Biochemist: The target is the single-stranded DNA-binding protein of Adonisia turfae, possibly just one domain of it, and the binder is a nanobody. Both are numbered sequentially along the chain.

Target sequence: MMNQPNKRTHLIATNNTVILIGNLGDDPKTYVKNGNIFVRLSLATTDSYKDAETGAWMKRKPIWHTVFINSKSVQEYALRFKKGDRIKVTASMSYRRSTISAKGYAQTFTEAVITASRIEDASIPKAQNDAQDIA

Starting nanobody: QVQLQESGGGLVQAGGSLRLSCAASGRTGRIFSMGWFRQAPGTEREFVAAILWRNGETYYADSVKGRFTISIDKAKNTVYLQMNSLKPEDTAVYYCAATVPSSGSNGKRYWGQGTQVTVSS

Folding the sequences together gives this model.
Amino acid sequence: MMNQPNKRTHLIATNNTVILIGNLGDDPKTYVKNGNIFVRLSLATTDSYKDAETGAWMKRKPIWHTVFINSKSVQEYALRFKKGDRIKVTASMSYRRSTISAKGYAQTFTEAVITASRIEDASIPKAQNDAQDIA
Amino acid sequence: QVQLQESGGGLVQAGGSLRLSCAASGRTGRIFSMGWFRQAPGTEREFVAAILWRNGETYYADSVKGRFTISIDKAKNTVYLQMNSLKPEDTAVYYCAATVPSSGSNGKRYWGQGTQVTVSS
């Protein structure tokens, strides 16, 4: 959509950002392709809502995301986390076509690909209520 | 800056063994991974093996799986390639490589000068 307000904004403005906050389902996995190492994450996000009648917090079914990482700086940082750790992922979306052959049939489908540009620790500090020291 | 120095190459009979070493110097605290590549005359440089510095996880080209073993000694900033059951097709110049994180998506790669491995039939 082209937009030309009185402020003279850019005619081409683009954003492709996904933010995911959740828990790792496994330790980060690594693999090599053409001599380059890549990292893949399995991340669960679980929505919550407050039951209007009881006031209790309820959890929805987890959604599992596969997150890829190509940047060496982000890969190095990601590798410090373990299964169960809570992280925030800032990523972009893309799509790839995949073909599966079985019993003489070839079937093509589209897969969403999430590629992280930033990963942050999102854990809740254990001693947050105990007056956290600032170094 | 990371500097890499390979050693351990030479001439060996088919079926024999060699152990390559690659010592890293300079700002080695930033190394993400180290590995080995090789190049035979008239061919492209090809991946042989890699190891993650942080956790020691290893990766191998299919052509060397089960015969070659990569390992590290972090105290010496050194990576090793133990090459067993050598074949004439393993003849090549072997290059050590180190990858260091940078602002770019692929990081920065440093190369050694190479060491010749020749396997006679």

Where is the site?

Structural biologist: It spans the target's strands and connecting loop from Thr30 to Val39, plus the loop and helix from Asn70 to Arg80. All the structures and binding effects we discuss come from prediction, not measurement.

Biochemist: Take A50Y/L52V/S102Q/N106Y. In the binder's CDR2, Ala50 and Leu52 rest on target Ile37, with Leu52 also reaching Leu79. In CDR3, Ser102 hydrogen-bonds to target Ser73 through backbone, and Asn106 grazes Lys72. Does this mutant improve binding?

Structural biologist: No, a large regression is predicted, with no reliable pose. Tyrosine may crowd the space alanine fills, but no substitution can be singled out.

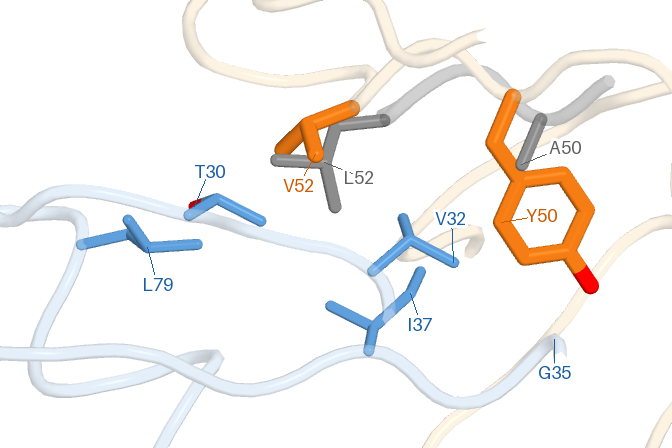
L52V and A50Y near target Ile37 and Leu79, with old side chains gray, new ones orange and target residues blue. The close-ups each come from a single predicted structure, whose polar contacts are dashed; the discussion ignores those that don't recur across predictions.

Biochemist: Binder Gly107, in CDR3, only brushes target Lys72. Would one expect G107P to bind less well than the running best, still the starting design?

Structural biologist: Yes, much weaker binding is predicted, and the complex is uncertain. Proline may forbid a backbone shape that glycine allows this loop.

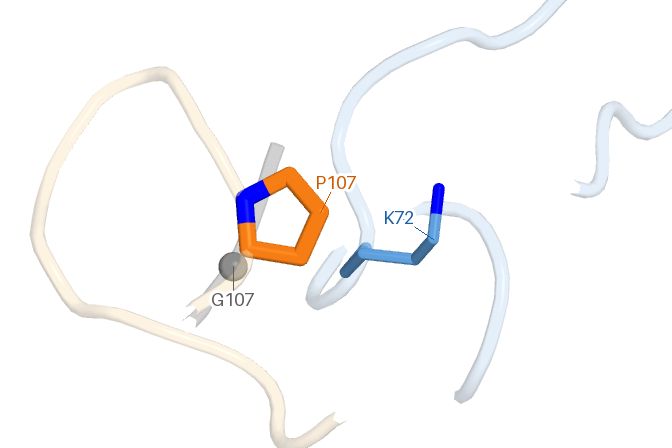
G107P, laid onto the earlier pose, near target Lys72.

Biochemist: Binder Arg109, also in CDR3, hydrogen-bonds to the backbone of target Gly35. Does R109Q hurt?

Structural biologist: Yes, it is predicted to hurt badly, leaving no dependable placement. Glutamine can donate hydrogen bonds, but is perhaps too short to reach that loop.

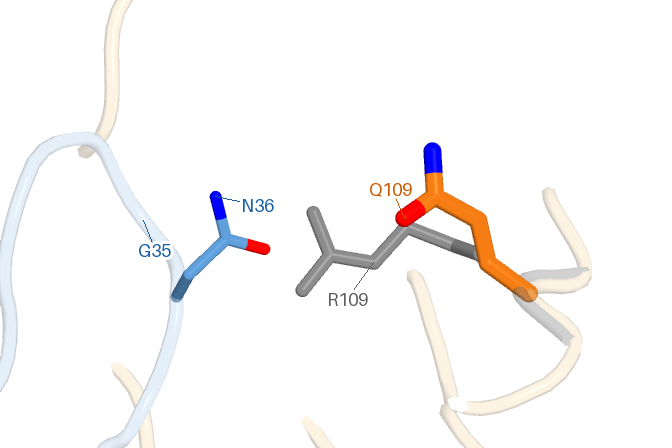
R109Q, laid onto the earlier pose, near target Gly35 and Asn36.

Biochemist: Binder Phe32, in CDR1, lies against target Ile37, Lys72, Gln75, Glu76 and Leu79. I only have budget for mutants that improve binding. Does F32L qualify?

Structural biologist: It doesn't; predicted binding drops sharply, and no convincing complex emerges. Leucine is hydrophobic too, but probably cannot span strand and helix as the broad ring does.

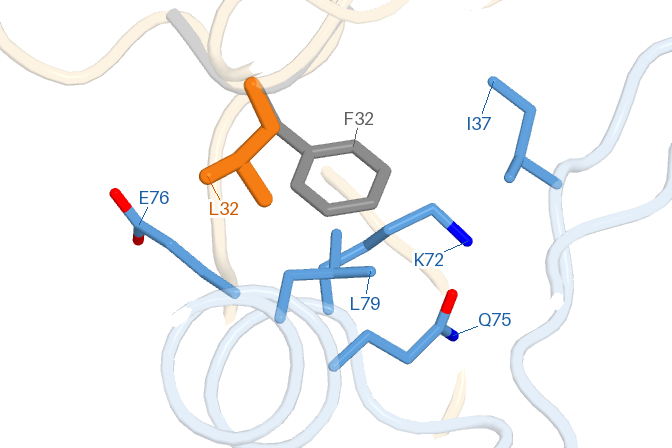
F32L, laid onto the earlier pose, among target Ile37, Lys72, Gln75, Glu76 and Leu79.

Biochemist: Binder Leu52 covers target Ile37 and Leu79, while Arg54 leans on Leu79 and the like-charged Arg80. Gly107 skims target Lys72, and Arg109 bonds to Gly35. How would L52D/R54M/G107Y/R109L change engagement?

Structural biologist: It greatly weakens predicted engagement, and the pose is unresolved. Aspartate would put charge on a hydrophobic patch, and leucine cannot make arginine's hydrogen bond; either could contribute.

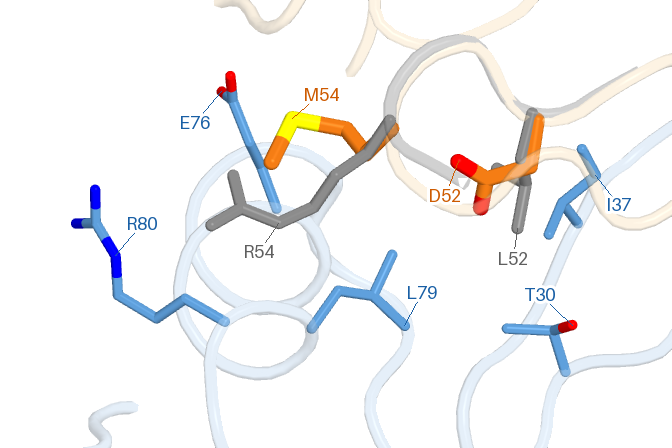
L52D and R54M, laid onto the earlier pose, near target Ile37, Leu79 and Arg80.

Biochemist: Is L52F alone an improvement, replacing the binder leucine that sits on target Ile37 and Leu79?

Structural biologist: No, the prediction is a severe regression without a trustworthy pose. Hydrophobicity is retained, so the spot seems selective about shape.

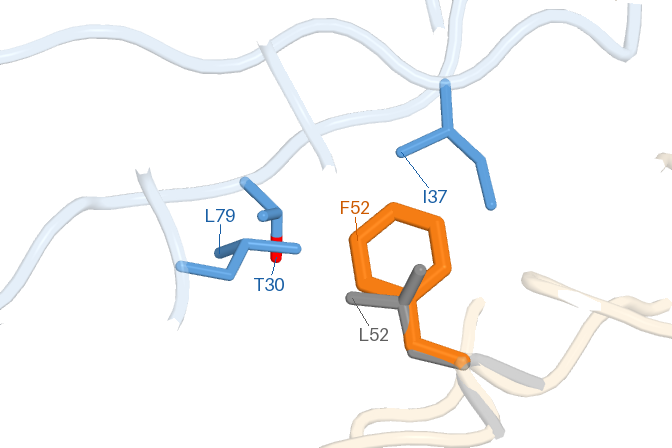
L52F, laid onto the earlier pose, near target Thr30, Ile37 and Leu79.

Biochemist: Binder Phe32 bridges target Ile37 and the helix, and Ser33 grazes Ile37. Tyr59 hydrogen-bonds to target Thr30 and lies along Tyr31, Val32 and Ile37. Ser105 meets target Ser71 and pairs backbones with Lys72. Should F32Y/S33N/Y59W/S105A bind less well?

Structural biologist: Yes, weaker binding is predicted. Binder Tyr32 hydrogen-bonds to Gln75 but leaves Ile37 and Leu79, and Trp59 loses the Thr30 bond and Tyr31 contact. Asn33 packs against Ile37, Ala105 keeps serine's contacts, and Arg54 slips off Leu79. The losses presumably outweigh the gains.

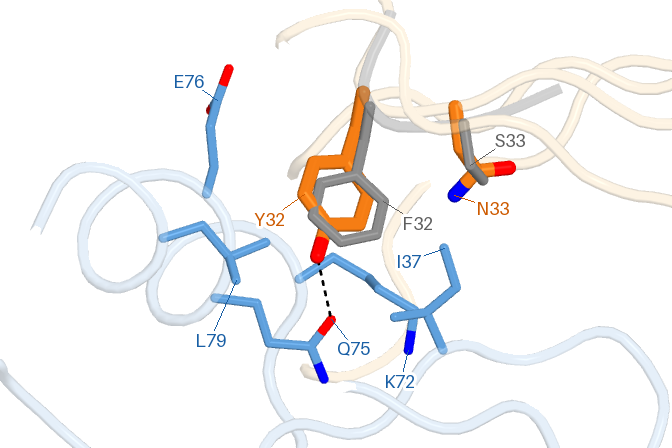
F32Y and S33N near target Ile37, Lys72, Gln75, Glu76 and Leu79.

Biochemist: Binder Leu52 covers target Ile37 and Leu79, Glu57 and Tyr59 both hydrogen-bond to Thr30, and Gly104 brushes Ser71. Does L52G/E57R/Y59M/G104D hurt?

Structural biologist: Yes, heavily, in a prediction that gives no credible pose. Removing leucine's side chain while changing both partners of Thr30 may leave CDR2 little grip.

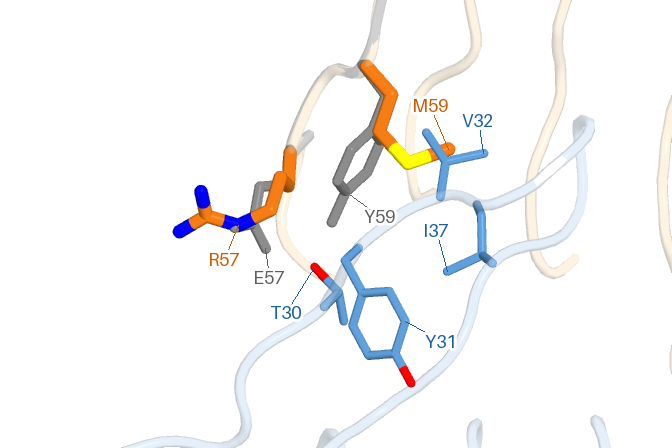
Y59M and E57R, laid onto the earlier pose, near target Thr30, Tyr31, Val32 and Ile37.

Biochemist: L52I/R54E/S102H/G107Q alters the binder's contacts with target Ile37 and Leu79, Leu79 and Arg80, Ser73, and Lys72, respectively. Does it earn a place in my budget?

Structural biologist: It doesn't; computed binding falls steeply, and the placement is unreliable. Glutamate might complement target Arg80, but it could also repel Glu76, and the other substitutions obscure its effect.

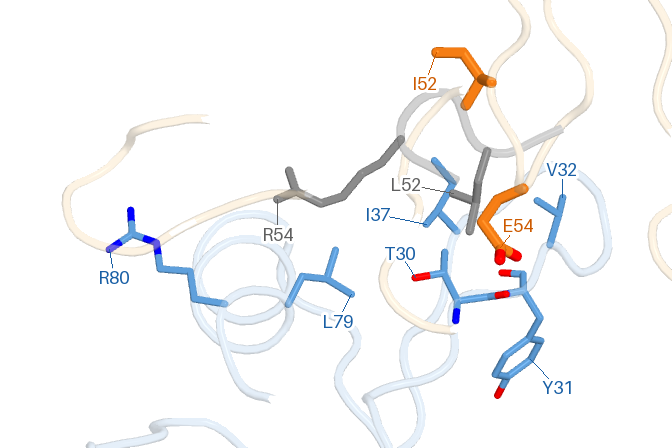
L52I and R54E near target Ile37, Leu79 and Arg80.

Biochemist: Binder Pro101, in CDR3, sits against target Lys72, Ser73 and Glu76. How would P101I change engagement?

Structural biologist: It strengthens predicted engagement and becomes the running best. Isoleucine touches the same residues, while binder Arg54 gains a salt bridge to target Glu76 and Phe32 loses Leu79. A larger side chain with a freer backbone may seat the binder better on the helix.

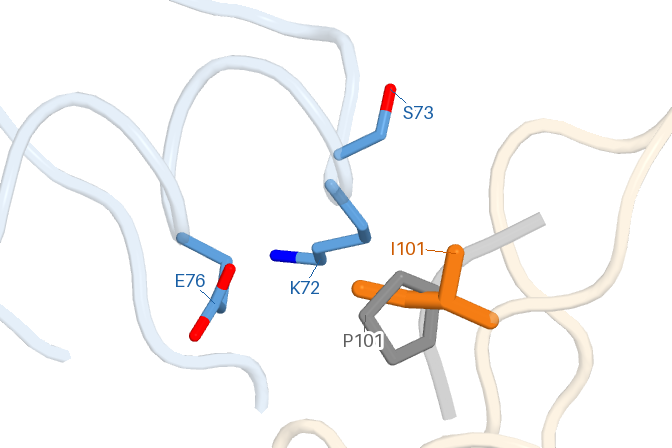
P101I against target Lys72, Ser73 and Glu76.

Biochemist: With Ile101 in place, binder Arg30 forms a salt bridge with target Glu76. Ala50 touches Ile37, Tyr59 bonds to Thr30, and Gly107 skims Lys72. Is R30L/A50V/Y59F/G107Y an improvement?

Structural biologist: No, a regression is predicted. Binder Leu30 merely touches Glu76, Val50 only grazes Val32 and Ile37, and Phe59 loses the Thr30 bond and Ile37 contact. Tyr107 packs against Lys72, but Leu52 leaves Leu79 and Arg109 loses a bond to Asn36. The lost polar contacts plausibly share the blame.

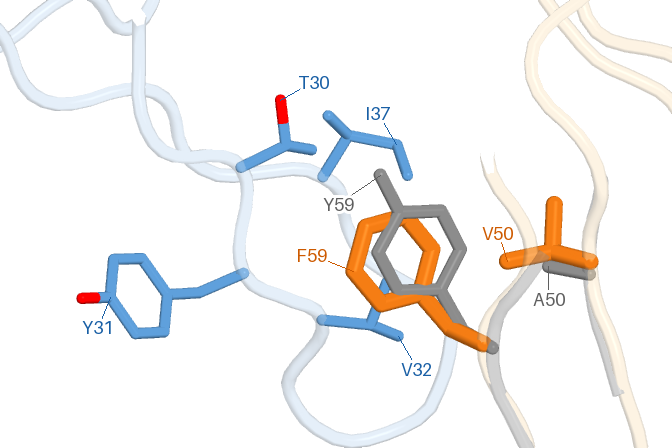
Y59F and A50V near target Thr30, Tyr31, Val32 and Ile37.

Biochemist: Binder Phe32 now contacts target Ile37, Lys72, Gln75 and Glu76. Would one expect F32Y by itself to bind less well than the running best?

Structural biologist: Yes, the prediction is for weaker binding. Tyrosine again hydrogen-bonds to Gln75 and leaves Ile37. Binder Ala50 also loses Ile37, Leu52 loses Leu79, and Arg54 loses its salt bridge. Accommodating the hydroxyl apparently shifts the surrounding packing.

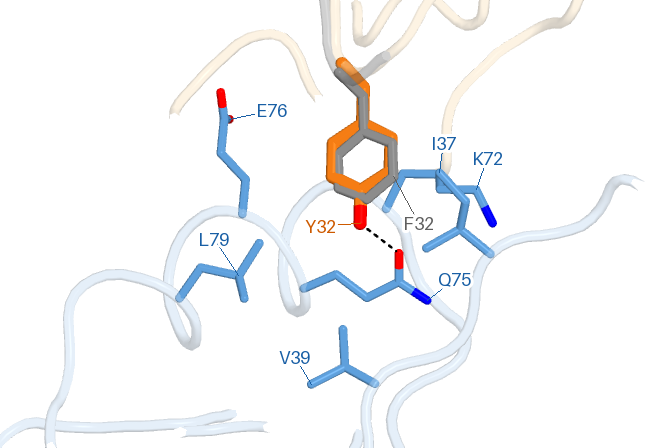
F32Y among target Ile37, Lys72, Gln75, Glu76 and Leu79.

Biochemist: In the running best, binder Ser105 has no persistent target contact. Does S105P hurt?

Structural biologist: No, predicted binding is essentially unchanged, so the running best stands. Proline pairs backbones with target Lys72 and seems to fit the loop, but that bond brings no clear gain.

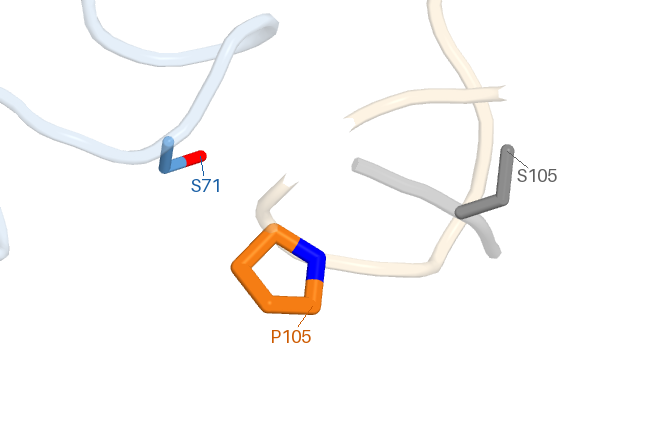
S105P near target Ser71, with the old binder laid onto the new pose.

Biochemist: Binder Ser33 makes only glancing contact with target Ile37. Does S33A qualify for my budget?

Structural biologist: It doesn't; predicted binding goes down. Alanine still grazes Ile37, binder Asn106 gains hydrogen bonds to target Ser73, and Ala50 loses Ile37. That loss may matter, though the contacts don't clearly explain the result.

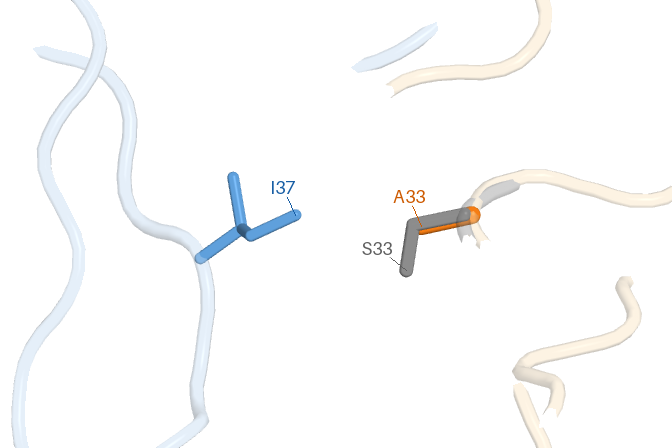
S33A beside target Ile37.

Biochemist: Binder Trp53 and Ser105 have no lasting target contacts, Glu57 bonds to target Thr30, and Asn106 brushes Asn70, Ser71 and Lys72. How would W53R/E57R/S105P/N106D change engagement?

Structural biologist: It strengthens modelled engagement, and all four substitutions join Ile101 in the running best. Binder Arg53 makes no stable contact and Arg57 only grazes Thr30. Pro105 packs against Asn70, with backbone-mediated bonds to Lys72 and Gln75, and Asp106 makes one to Asn36.

Binder Phe32 regains Leu79 and Tyr59 adds bonds to the backbone of Thr30 and Tyr31, though Arg109 loses its bond to Asn36. CDR3 may be better seated, but S105P alone was neutral, so credit stays with the combination.

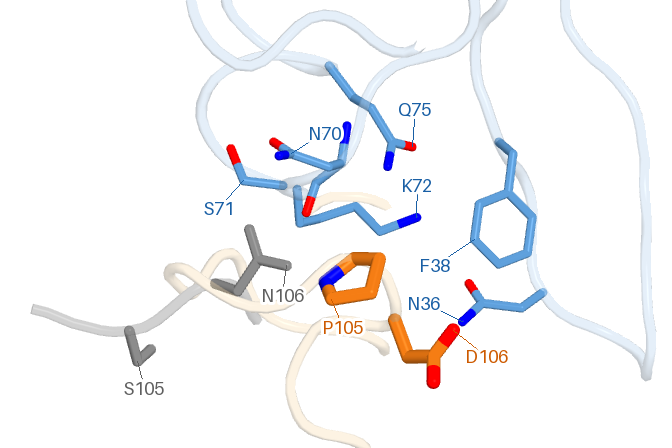
S105P and N106D near target Asn36, Asn70, Lys72 and Gln75, with the old binder laid onto the new pose.

Biochemist: Binder Ser33 grazes target Ile37, Arg54 pairs with Glu76, Tyr59 bonds to Thr30 and Tyr31, and Thr99 skims Asn36 and Lys72. Is S33T/R54Y/Y59H/T99S an improvement?

Structural biologist: No, a large regression is predicted, with no secure pose. Tyrosine cannot keep Arg54's salt bridge, which is one possible cause among several.

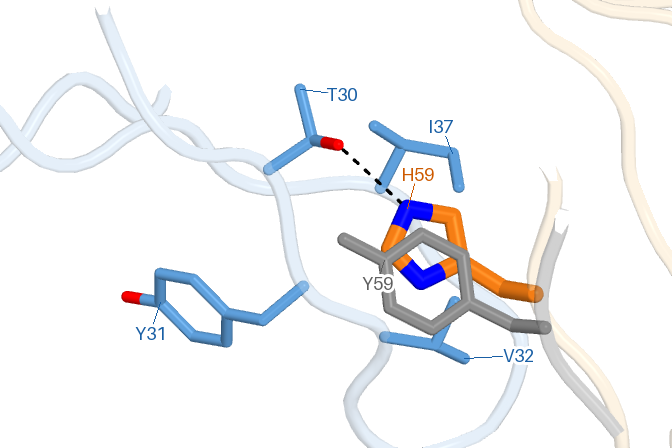
Y59H near target Thr30, Tyr31, Val32 and Ile37.

Biochemist: Binder Phe32 spans target Ile37 and the helix, Arg54 pairs with Glu76, Arg57 brushes Thr30, and Gly104 pairs backbones with Lys72. Should F32Q/R54Q/R57N/G104M bind less well?

Structural biologist: Yes, far weaker binding is predicted, in a different pose. Binder Gln32 moves to target Met58 and Lys59, Met104 grazes Arg60, and Gln54 and Asn57 hold no steady contacts. Losing the ring and salt bridge together probably unseats the binder.

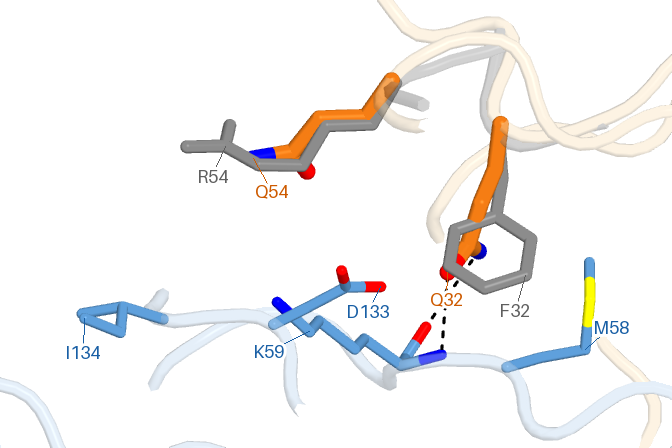
F32Q and R54Q with target Met58, Lys59, Asp133 and Ile134, the old binder laid onto the new pose.

Biochemist: Binder Tyr59 hydrogen-bonds to target Thr30 and the backbone of Thr30 and Tyr31, packing along those residues, Val32 and Ile37. Does Y59H alone hurt?

Structural biologist: No, it is predicted to help, and becomes the running best. Histidine keeps the packing and a Thr30 bond but drops the backbone bonds. The smaller polar ring may fit more comfortably, though contacts alone don't explain the gain. The failure of S33T/R54Y/Y59H/T99S therefore probably involves its other substitutions.

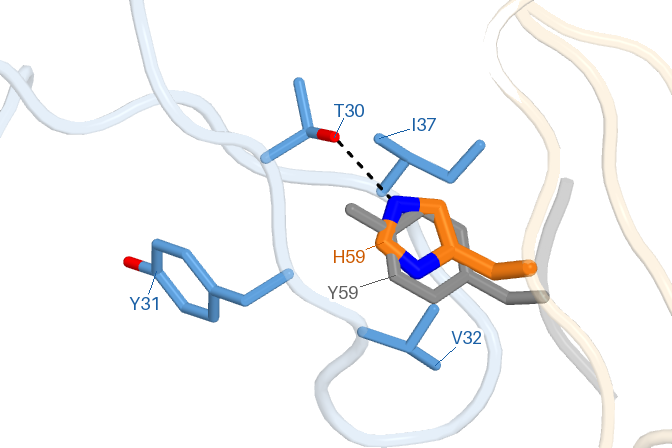
Y59H against target Thr30, Tyr31, Val32 and Ile37.

Biochemist: Which design is best overall?

Structural biologist: The one carrying W53R/E57R/Y59H/P101I/S105P/N106D. It has a confidently modelled interface and is predicted to bind far better than the start.

Final nanobody: QVQLQESGGGLVQAGGSLRLSCAASGRTGRIFSMGWFRQAPGTEREFVAAILRRNGRTHYADSVKGRFTISIDKAKNTVYLQMNSLKPEDTAVYYCAATVISSGPDGKRYWGQGTQVTVSS

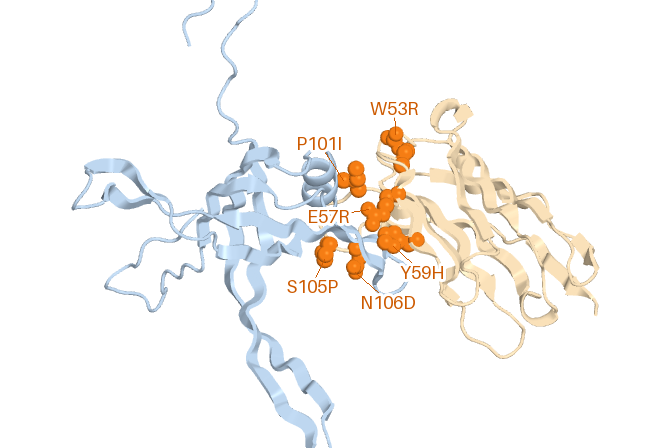
The final complex, with the target pale blue, the binder pale orange and side chains that differ from the start as orange spheres.

Biochemist: So what does this target want from a binder?

Structural biologist: The predictions favor hydrophobic cover over target Ile37 and Leu79, supplied by binder Phe32, Leu52 and a small Ala50, with framework Phe37 and Phe47 against target Gly35. They favor a compact, hydrogen-bonding ring at binder position 59 for target Thr30, and isoleucine at 101 against the helix. Binder Arg54 supplies a positive partner for target Glu76, and Arg109 a long donor for the Gly35 backbone. CDR3 adds backbone-mediated bonds to target Asn36, Lys72, Ser73 and Gln75, with Pro105 and Asp106 supported only as part of a combination.

In the binder, the predictions argue against leucine or tyrosine at 32, alanine at 33, phenylalanine at 52, proline at 107 and glutamine at 109. They also disfavor gaining a hydrogen bond at the expense of the packing around target Ile37.